Q: How can a nanobody grip a mostly helical surface where greasy side chains lie among charged ones? It has to cover the former without stranding the latter away from water. The target is a MerR family transcriptional regulator from Actinomycetes.

Target sequence: MSQDSAEQIDISADRHIQIGEVAERTELSIKTIRHYDDVGLVTPTERSVGGFRLYTETDVQRLLVIRRMKPLGFTLDEMRQLLGSLAILDSDAQGQDKAAAQAFLAECHT

Starting nanobody: EVQLVESGGGLVQPGGSLRLSCAASGRTSSTVAMGWYRQAPGKGRELVAGILRPGSPTGYADSVKGRFTISRDNAKNTLYLQMNSLRPEDTAVYYCAFLVARFVDGVLETYDYWGQGTLVTVSS

The predicted pose of the binder on its target:
Amino acid sequence: MSQDSAEQIDISADRHIQIGEVAERTELSIKTIRHYDDVGLVTPTERSVGGFRLYTETDVQRLLVIRRMKPLGFTLDEMRQLLGSLAILDSDAQGQDKAAAQAFLAECHT
Amino acid sequence: EVQLVESGGGLVQPGGSLRLSCAASGRTSSTVAMGWYRQAPGKGRELVAGILRPGSPTGYADSVKGRFTISRDNAKNTLYLQMNSLRPEDTAVYYCAFLVARFVDGVLETYDYWGQGTLVTVSS
């Protein structure tokens, strides 16, 4: 079995991962991953011409964050808020309103 | 880098209360979740309470729900765990943890920062 500490971090440009590999890497069932897509919590970035869900490395990391918090019983809306915080970090990388995004994250309390 | 220092552990009788503190310093701006873990003798580390950003939603493991309350003092950059109605099975080393996230070349990376732990012993 692969070791948790031996990670390979892919450069994210256009790398796509199908749901079977996502399930292996996250240790989530395919049913759970589909459920998260169906409820809009983690949706695949694209679908193939054949309709297969295509996930990115960032999507896998989002699922790992969700799995980690699962024992605490957060609602779907609360988990969406968590993932929204991660999306703000991505927005900073795109060079948008960096000062506003940093202020938002720094205020982890309001 | 983030530094975390726990305090407030000690010996307490069953039914008693303790308040743990976790003082955070360093680069905390990218913190997306904070929590308390515990590790009892001979057991794995267990997440018992967490607080998410933004909007400060809180969550608890079933074993502590209704007895423990996580909170944060924004001015002091300090995370608290109020533990009431303590039981012998709550005996553990308690760790504060911050989950930090950032993008590196378009890929989300997450990092855990941990304190050194504070011992809570619930015994007569």
């Amino acid at each position: 079995m692969s070791q948790d500490s031996a990670e390979q971090i892919d450069i994210s440009a256009d790398r796509h991962i199908q749901i079977g590999e996502v399930a292996e890497r996250t240790e989530l069932s395919i049913k759970t991953i589909r459920h998260y897509d169906d409820v809009g919590l983690v949706t695949p970035t694209e679908r193939s011409v054949g309709g297969f869900r295509l996930y990115t490395e960032t999507d896998v990391q989002r699922l790992l964050v969700i799995r980690r918090m699962k024992p605490l019983g957060f609602t779907l809306d609360e988990m969406r808020q968590l993932l929204g915080s991660l999306a703000i970090l991505d927005s900073d990388a795109q060079g948008q309103d960096k000062a506003a995004a940093q202020a938002f994250l720094a205020e982890c309390h309001t | 880098e983030v530094q975390l220092v726990e305090s407030g552990g000690g010996l307490v009788q069953p039914g008693g209360s303790l308040r743990l503190s976790c003082a955070a310093s360093g680069r905390t701006s990218s913190t997306v979740a904070m929590g308390w873990y515990r590790q009892a003798p001979g057991k794995g580390r267990e997440l018992v309470a967490g607080i998410l950003r933004p909007g400060s939603p809180t969550g608890y493991a079933d074993s502590v729900k209704g007895r423990f309350t996580i909170s944060r003092d924004n001015a002091k950059n300090t995370l608290y765990l109020q533990m009431n109605s303590l039981r012998p099975e709550d005996t553990a080393v308690y760790y504060c943890a911050f989950l930090v996230a950032r993008f590196v070349d378009g890929v989300l990376e997450t990092y855990d920062y941990w304190g050194q732990g504070t011992l809570v012993t619930v015994s007569s």

A: The structures and binding effects discussed here all come from computation, and none is an experimental result. Numbering runs sequentially along each chain, not by an antibody scheme.

Q: What does the first step, P54Q/T110V, do?

A: Predicted affinity falls sharply, so the start remains the incumbent, the best design so far. In CDR2, P54 rests on target Q81, while CDR3's T110 grazes target Q61 and V65. The variant has no reliable pose, so lost proline rigidity is only a possible cause.

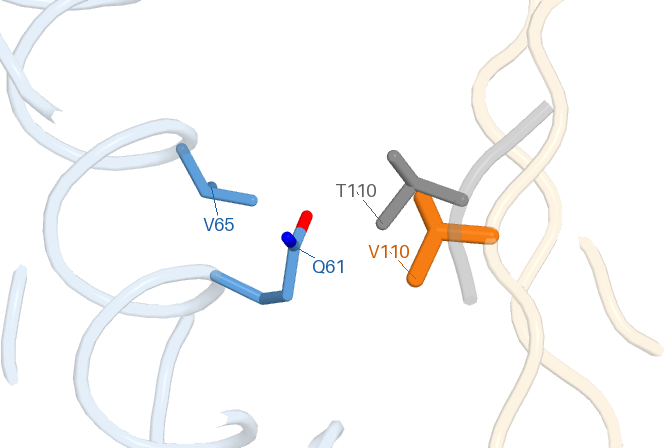
T110V overlaid on the earlier pose, with the old side chain gray, the new one orange and target Q61 and V65 blue. Only one of the repeated predictions is pictured each time, with dashes for its possible hydrogen bonds; a bond that most other predictions lack is treated as absent in the text.

Q: And P57A/F103R?

A: The pair is expected to enhance affinity and is carried forward. A57 keeps proline's contact with target E78 and adds target F74. In CDR3, F103 lies against target T58 and D90; arginine hydrogen-bonds to the first and forms a salt bridge with the second, perhaps offsetting repulsion from target R62. Either edit could be responsible.

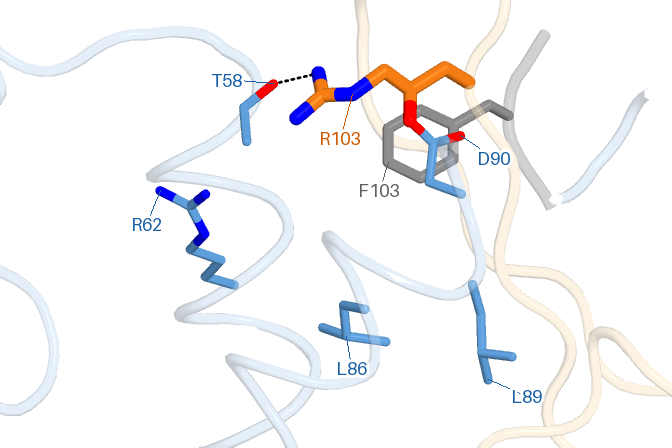
F103R among target T58, R62 and D90.

Q: What about L52V/G55Y in CDR2?

A: A large loss of affinity is predicted. The incumbent's L52 sits against target F74, E78 and L82, and G55 skims target Q81. Valine may be too short for that patch, but no dependable pose emerges to show it.

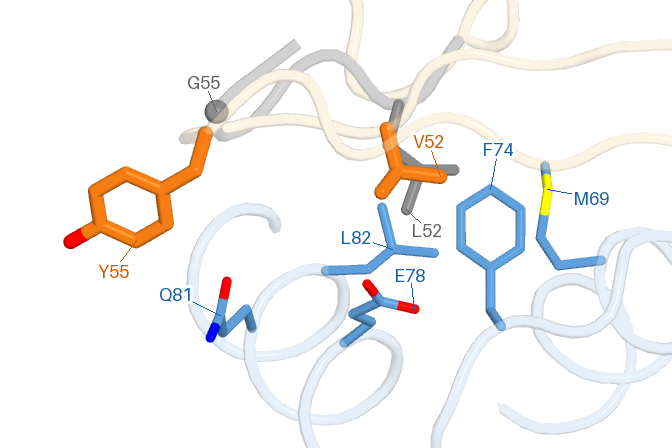
L52V/G55Y near target F74, E78, Q81 and L82.

Q: How does G55K/R103Y/V107T fare?

A: Predicted affinity holds about level, and the incumbent stays. K55 makes fuller contact with target Q81, and T107 meets target E57 as valine does. Y103 trades arginine's polar bonds for packing against target T58, L89 and D90, so the salt bridge seems replaceable.

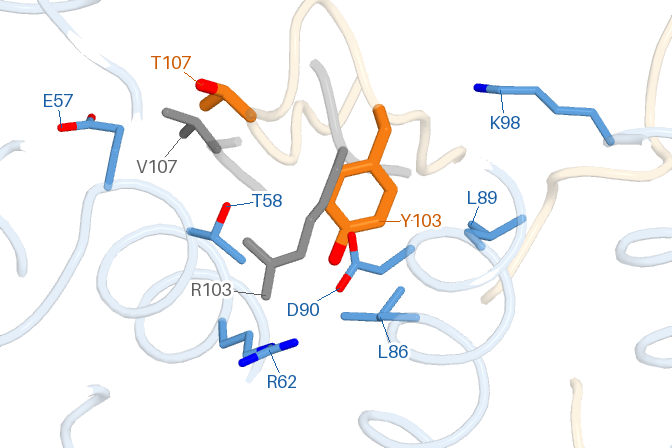
R103Y/V107T with target E57, T58, L89 and D90.

Q: What follows from T31P/L108G?

A: It is expected to reduce affinity. CDR1 position 31 has no stable contact either way. L108, however, hydrogen-bonds through its backbone to target T58 and nestles among target T58, Q61, L86 and D90. Glycine gives up nearly all of this and the binder shifts, suggesting that leucine is an anchor.

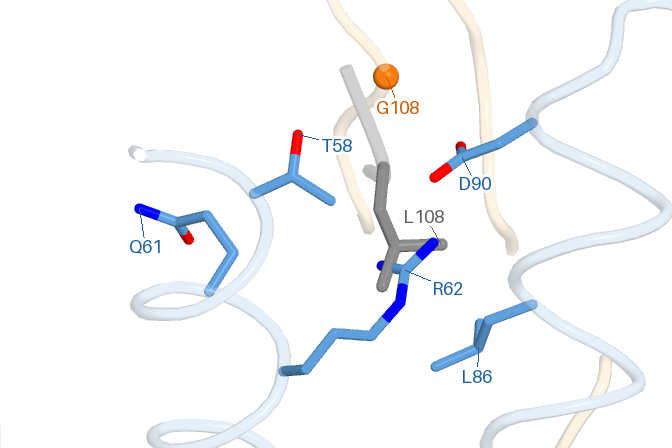
L108G beside target T58, Q61, L86 and D90.

Q: And R103I/L108I?

A: Predicted affinity falls. I103 touches target D90 and A93 without arginine's polar bonds. I108 keeps target L86 and D90 but loses target T58 and Q61, backbone hydrogen bond included, so shape may matter as well as greasiness.

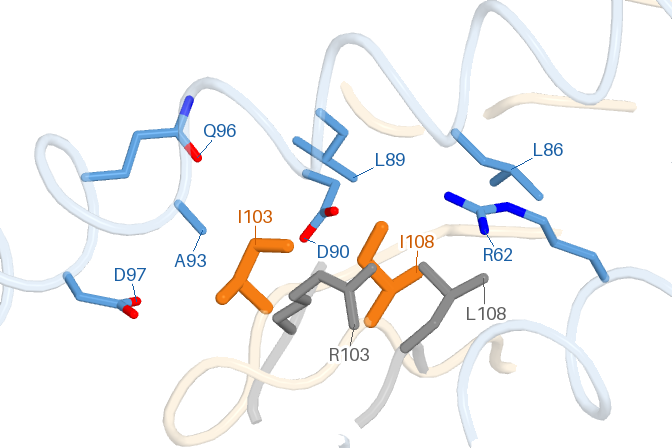
R103I/L108I near target L86, D90 and A93.

Q: What happens with S30G/G50Y/G55E?

A: Modelled affinity drops steeply, with no trustworthy pose. The original residues make only glancing contacts: S30 with target L89, G50 with target L72 and F74, and G55 with target Q81. Tyrosine may not fit, or glutamate may be repelled by target D77 and E78.

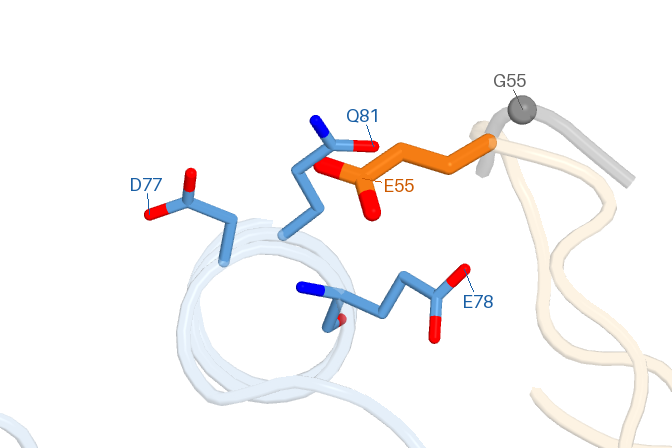
G55E overlaid on the earlier pose, near target D77, E78 and Q81.

Q: And S30Y/G59M?

A: This too is expected to reduce affinity greatly. S30 only brushes target L89, as G59 does target L72 and F74. Larger side chains might crowd these spots, though the variant cannot be placed reliably.

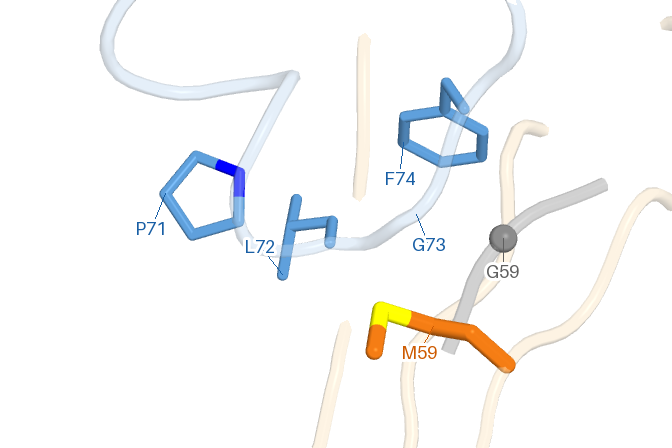
G59M beside target L72, G73 and F74.

Q: What does R103Y/E109L do?

A: Predicted affinity rises, making this the incumbent. Y103 gives up the salt bridge and lies against target L89 and D90. Where E109 has no lasting contact, leucine reaches target L105 and C108 in a shifted pose. Since R103Y also appears in a neutral step, this new hydrophobic contact may be the difference, though it is not isolated.

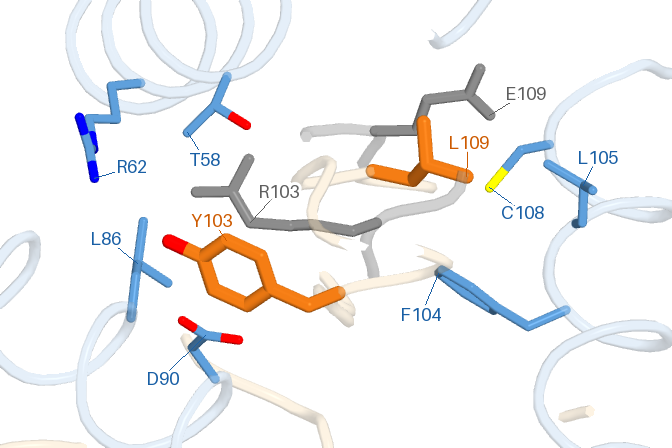
R103Y/E109L with target D90, L105 and C108.

Q: From there, what about R27I/P54Y/Y103D?

A: Predicted affinity falls a long way, leaving no credible pose. In the incumbent, CDR1's R27 grazes target A100, P54 fits against target Q81, L82 and S85, and Y103 meets target L89 and D90. Aspartate beside target D90 plausibly brings repulsion, and bulk at binder position 54 may also hurt.

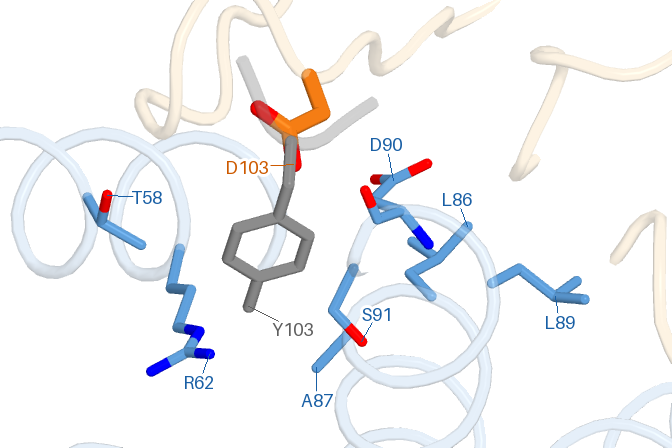
Y103D near target L89 and D90.

Q: And R27N/P54L/L109W?

A: Expected affinity is essentially unchanged, so the incumbent stands. N27 has no stable partner, and L54 retains only target S85. W109 keeps target L105 and exchanges target C108 for target E57 and H109. Gains and losses may cancel.

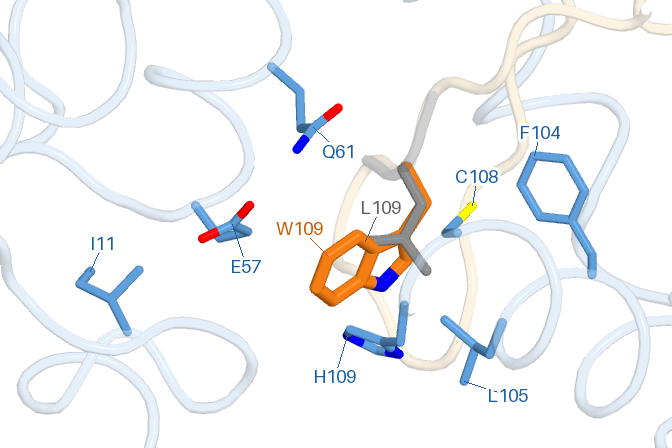
L109W among target E57, L105 and H109.

Q: How does Y103D/L108F turn out?

A: It is expected to reduce affinity substantially. D103 loses tyrosine's packing and scarcely reaches target D90, again consistent with repulsion. F108 preserves the backbone bond to target T58 but swaps target Q61 for target L89 and D90 as the binder moves, so either edit may contribute.

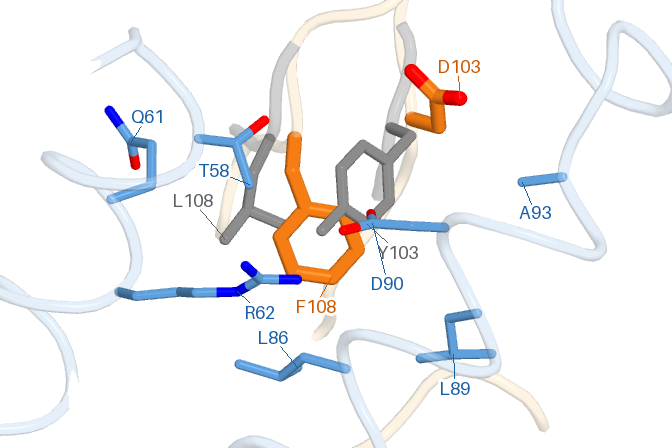
Y103D/L108F with target T58, L86, L89 and D90.

Q: What about T110I/Y111Q?

A: Predicted affinity falls. I110 replaces threonine's hydrogen bond to target Q61 with packing against target V65. Y111 lies against target F104, E107 and C108, whereas glutamine holds none of them. Binder V100 and R102 also lose target F104, suggesting that this whole patch loosens.

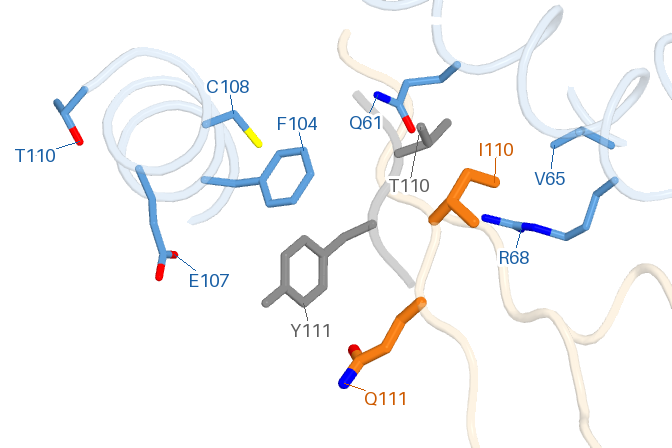
T110I/Y111Q with target Q61, V65, F104 and E107.

Q: And L52I/Y103F?

A: Lower affinity is predicted. I52 keeps target F74, E78 and L82 but loses target M69. F103 stays on target D90 while trading target L89 for target T58, and binder P54 slips off target L82 and S85. Even conservative edits apparently disturb the fit.

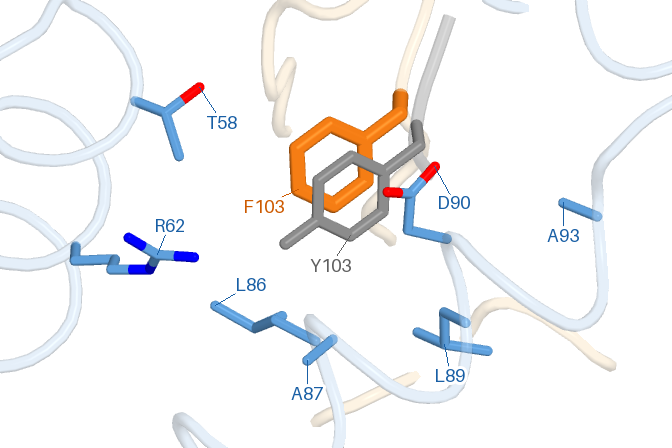
Y103F near target T58, L89 and D90.

Q: What comes of A33L/G55Y/T110V?

A: Together they are expected to enhance affinity, and this becomes the incumbent. In CDR1, A33 hardly reaches target M69, whereas leucine leans on target R68. Y55 turns glycine's faint touch on target Q81 into packing and hydrogen-bonds to target S85. V110 lacks threonine's hydroxyl but bonds to target Q61 through its backbone, also packing there and against target V65. The pose shifts, taking binder L52 off target E78 and L82. G55Y and T110V each appear earlier in large predicted losses, so their context evidently matters.

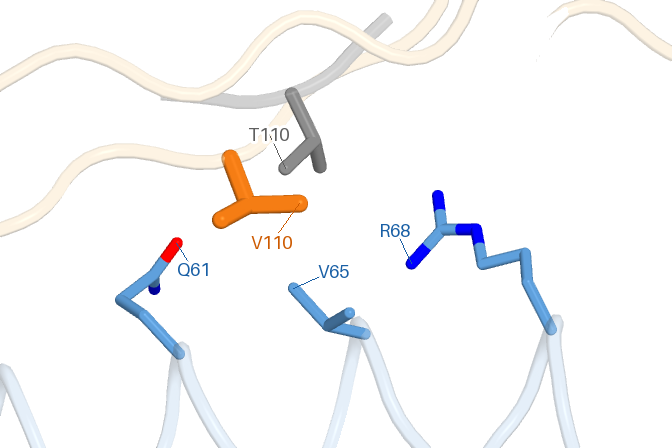
T110V beside target Q61, V65 and R68.

Q: And V32I/R102T?

A: Predicted affinity falls. V32 skims target L86 and L89, while isoleucine presses against target V65, L82 and L86. T102 loses arginine's marginal contact with target D90. The binder shifts, separating its S29, L33 and P54 from target A93, R68 and L89 respectively, which may outweigh the new packing.

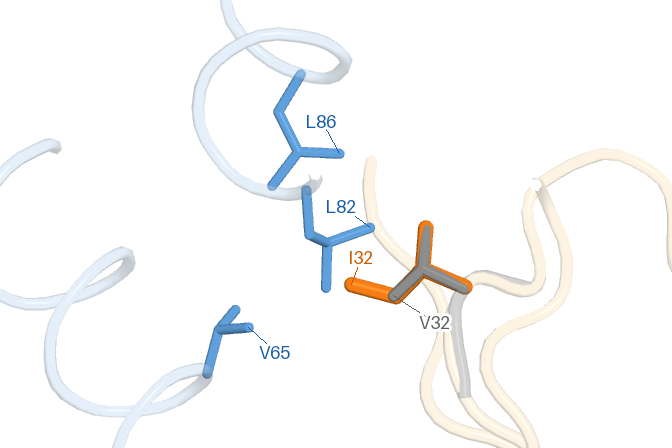
V32I near target V65, L82 and L86, with the old binder overlaid on the new pose.

Q: What does G50V/T58L/G59L do in CDR2?

A: A steep fall in affinity is predicted, without a reliable pose. Both glycines lie lightly against target L72 and F74, and binder T58 brushes target F74. Added bulk might disrupt the neighbouring backbone hydrogen bond between binder Y60 and target L72.

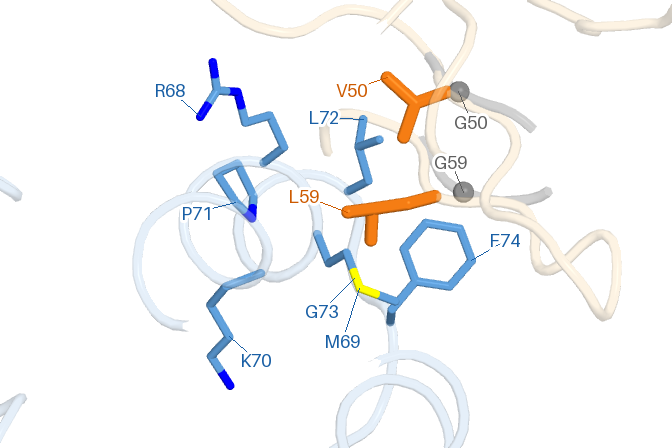
G50V/G59L overlaid on the earlier pose, beside target L72 and F74.

Q: Which design is best overall?

A: The one carrying A33L/G55Y/P57A/F103Y/E109L/T110V, with a confidently modelled interface and predicted affinity far above the start.

Its sequence: EVQLVESGGGLVQPGGSLRLSCAASGRTSSTVLMGWYRQAPGKGRELVAGILRPYSATGYADSVKGRFTISRDNAKNTLYLQMNSLRPEDTAVYYCAFLVARYVDGVLLVYDYWGQGTLVTVSS

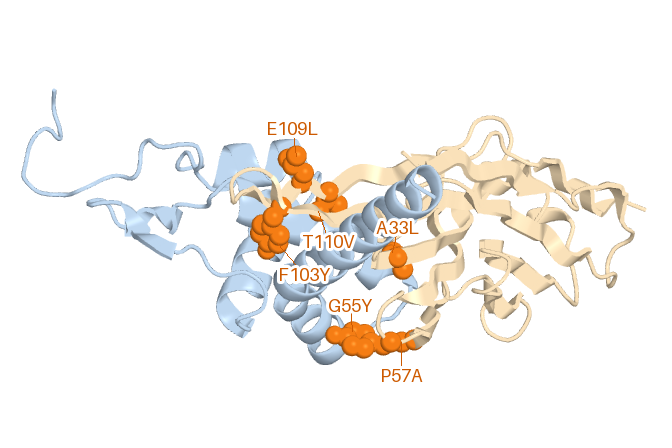
The final complex, with the target pale blue, the binder pale orange and side chains changed from the start as orange spheres.

Q: So what does this target want from a binder?

A: The predictions favor hydrophobic packing around a few polar anchors. In CDR3, that means leucine at 108 and valine at 110, their backbones bonded to target T58 and Q61, and tyrosine at 103 against target L86, A87 and D90. Leucine at 109 accompanies a gain but is not among the final contacts.

Binder L33, L47 and L99 surround target R68, which pairs with binder D112. In CDR2, the models favor leucine at 52 against target M69 and F74, proline at 54, and tyrosine at 55 reaching target S85. Binder S29 hydrogen-bonds to target D97, and binder Y60 to the backbone of target L72.

The predictions argue against aspartate at binder position 103, replacing binder L52, L108 or Y111, and enlarging binder G50 or G59. Each caution is an inference from edits made in combination.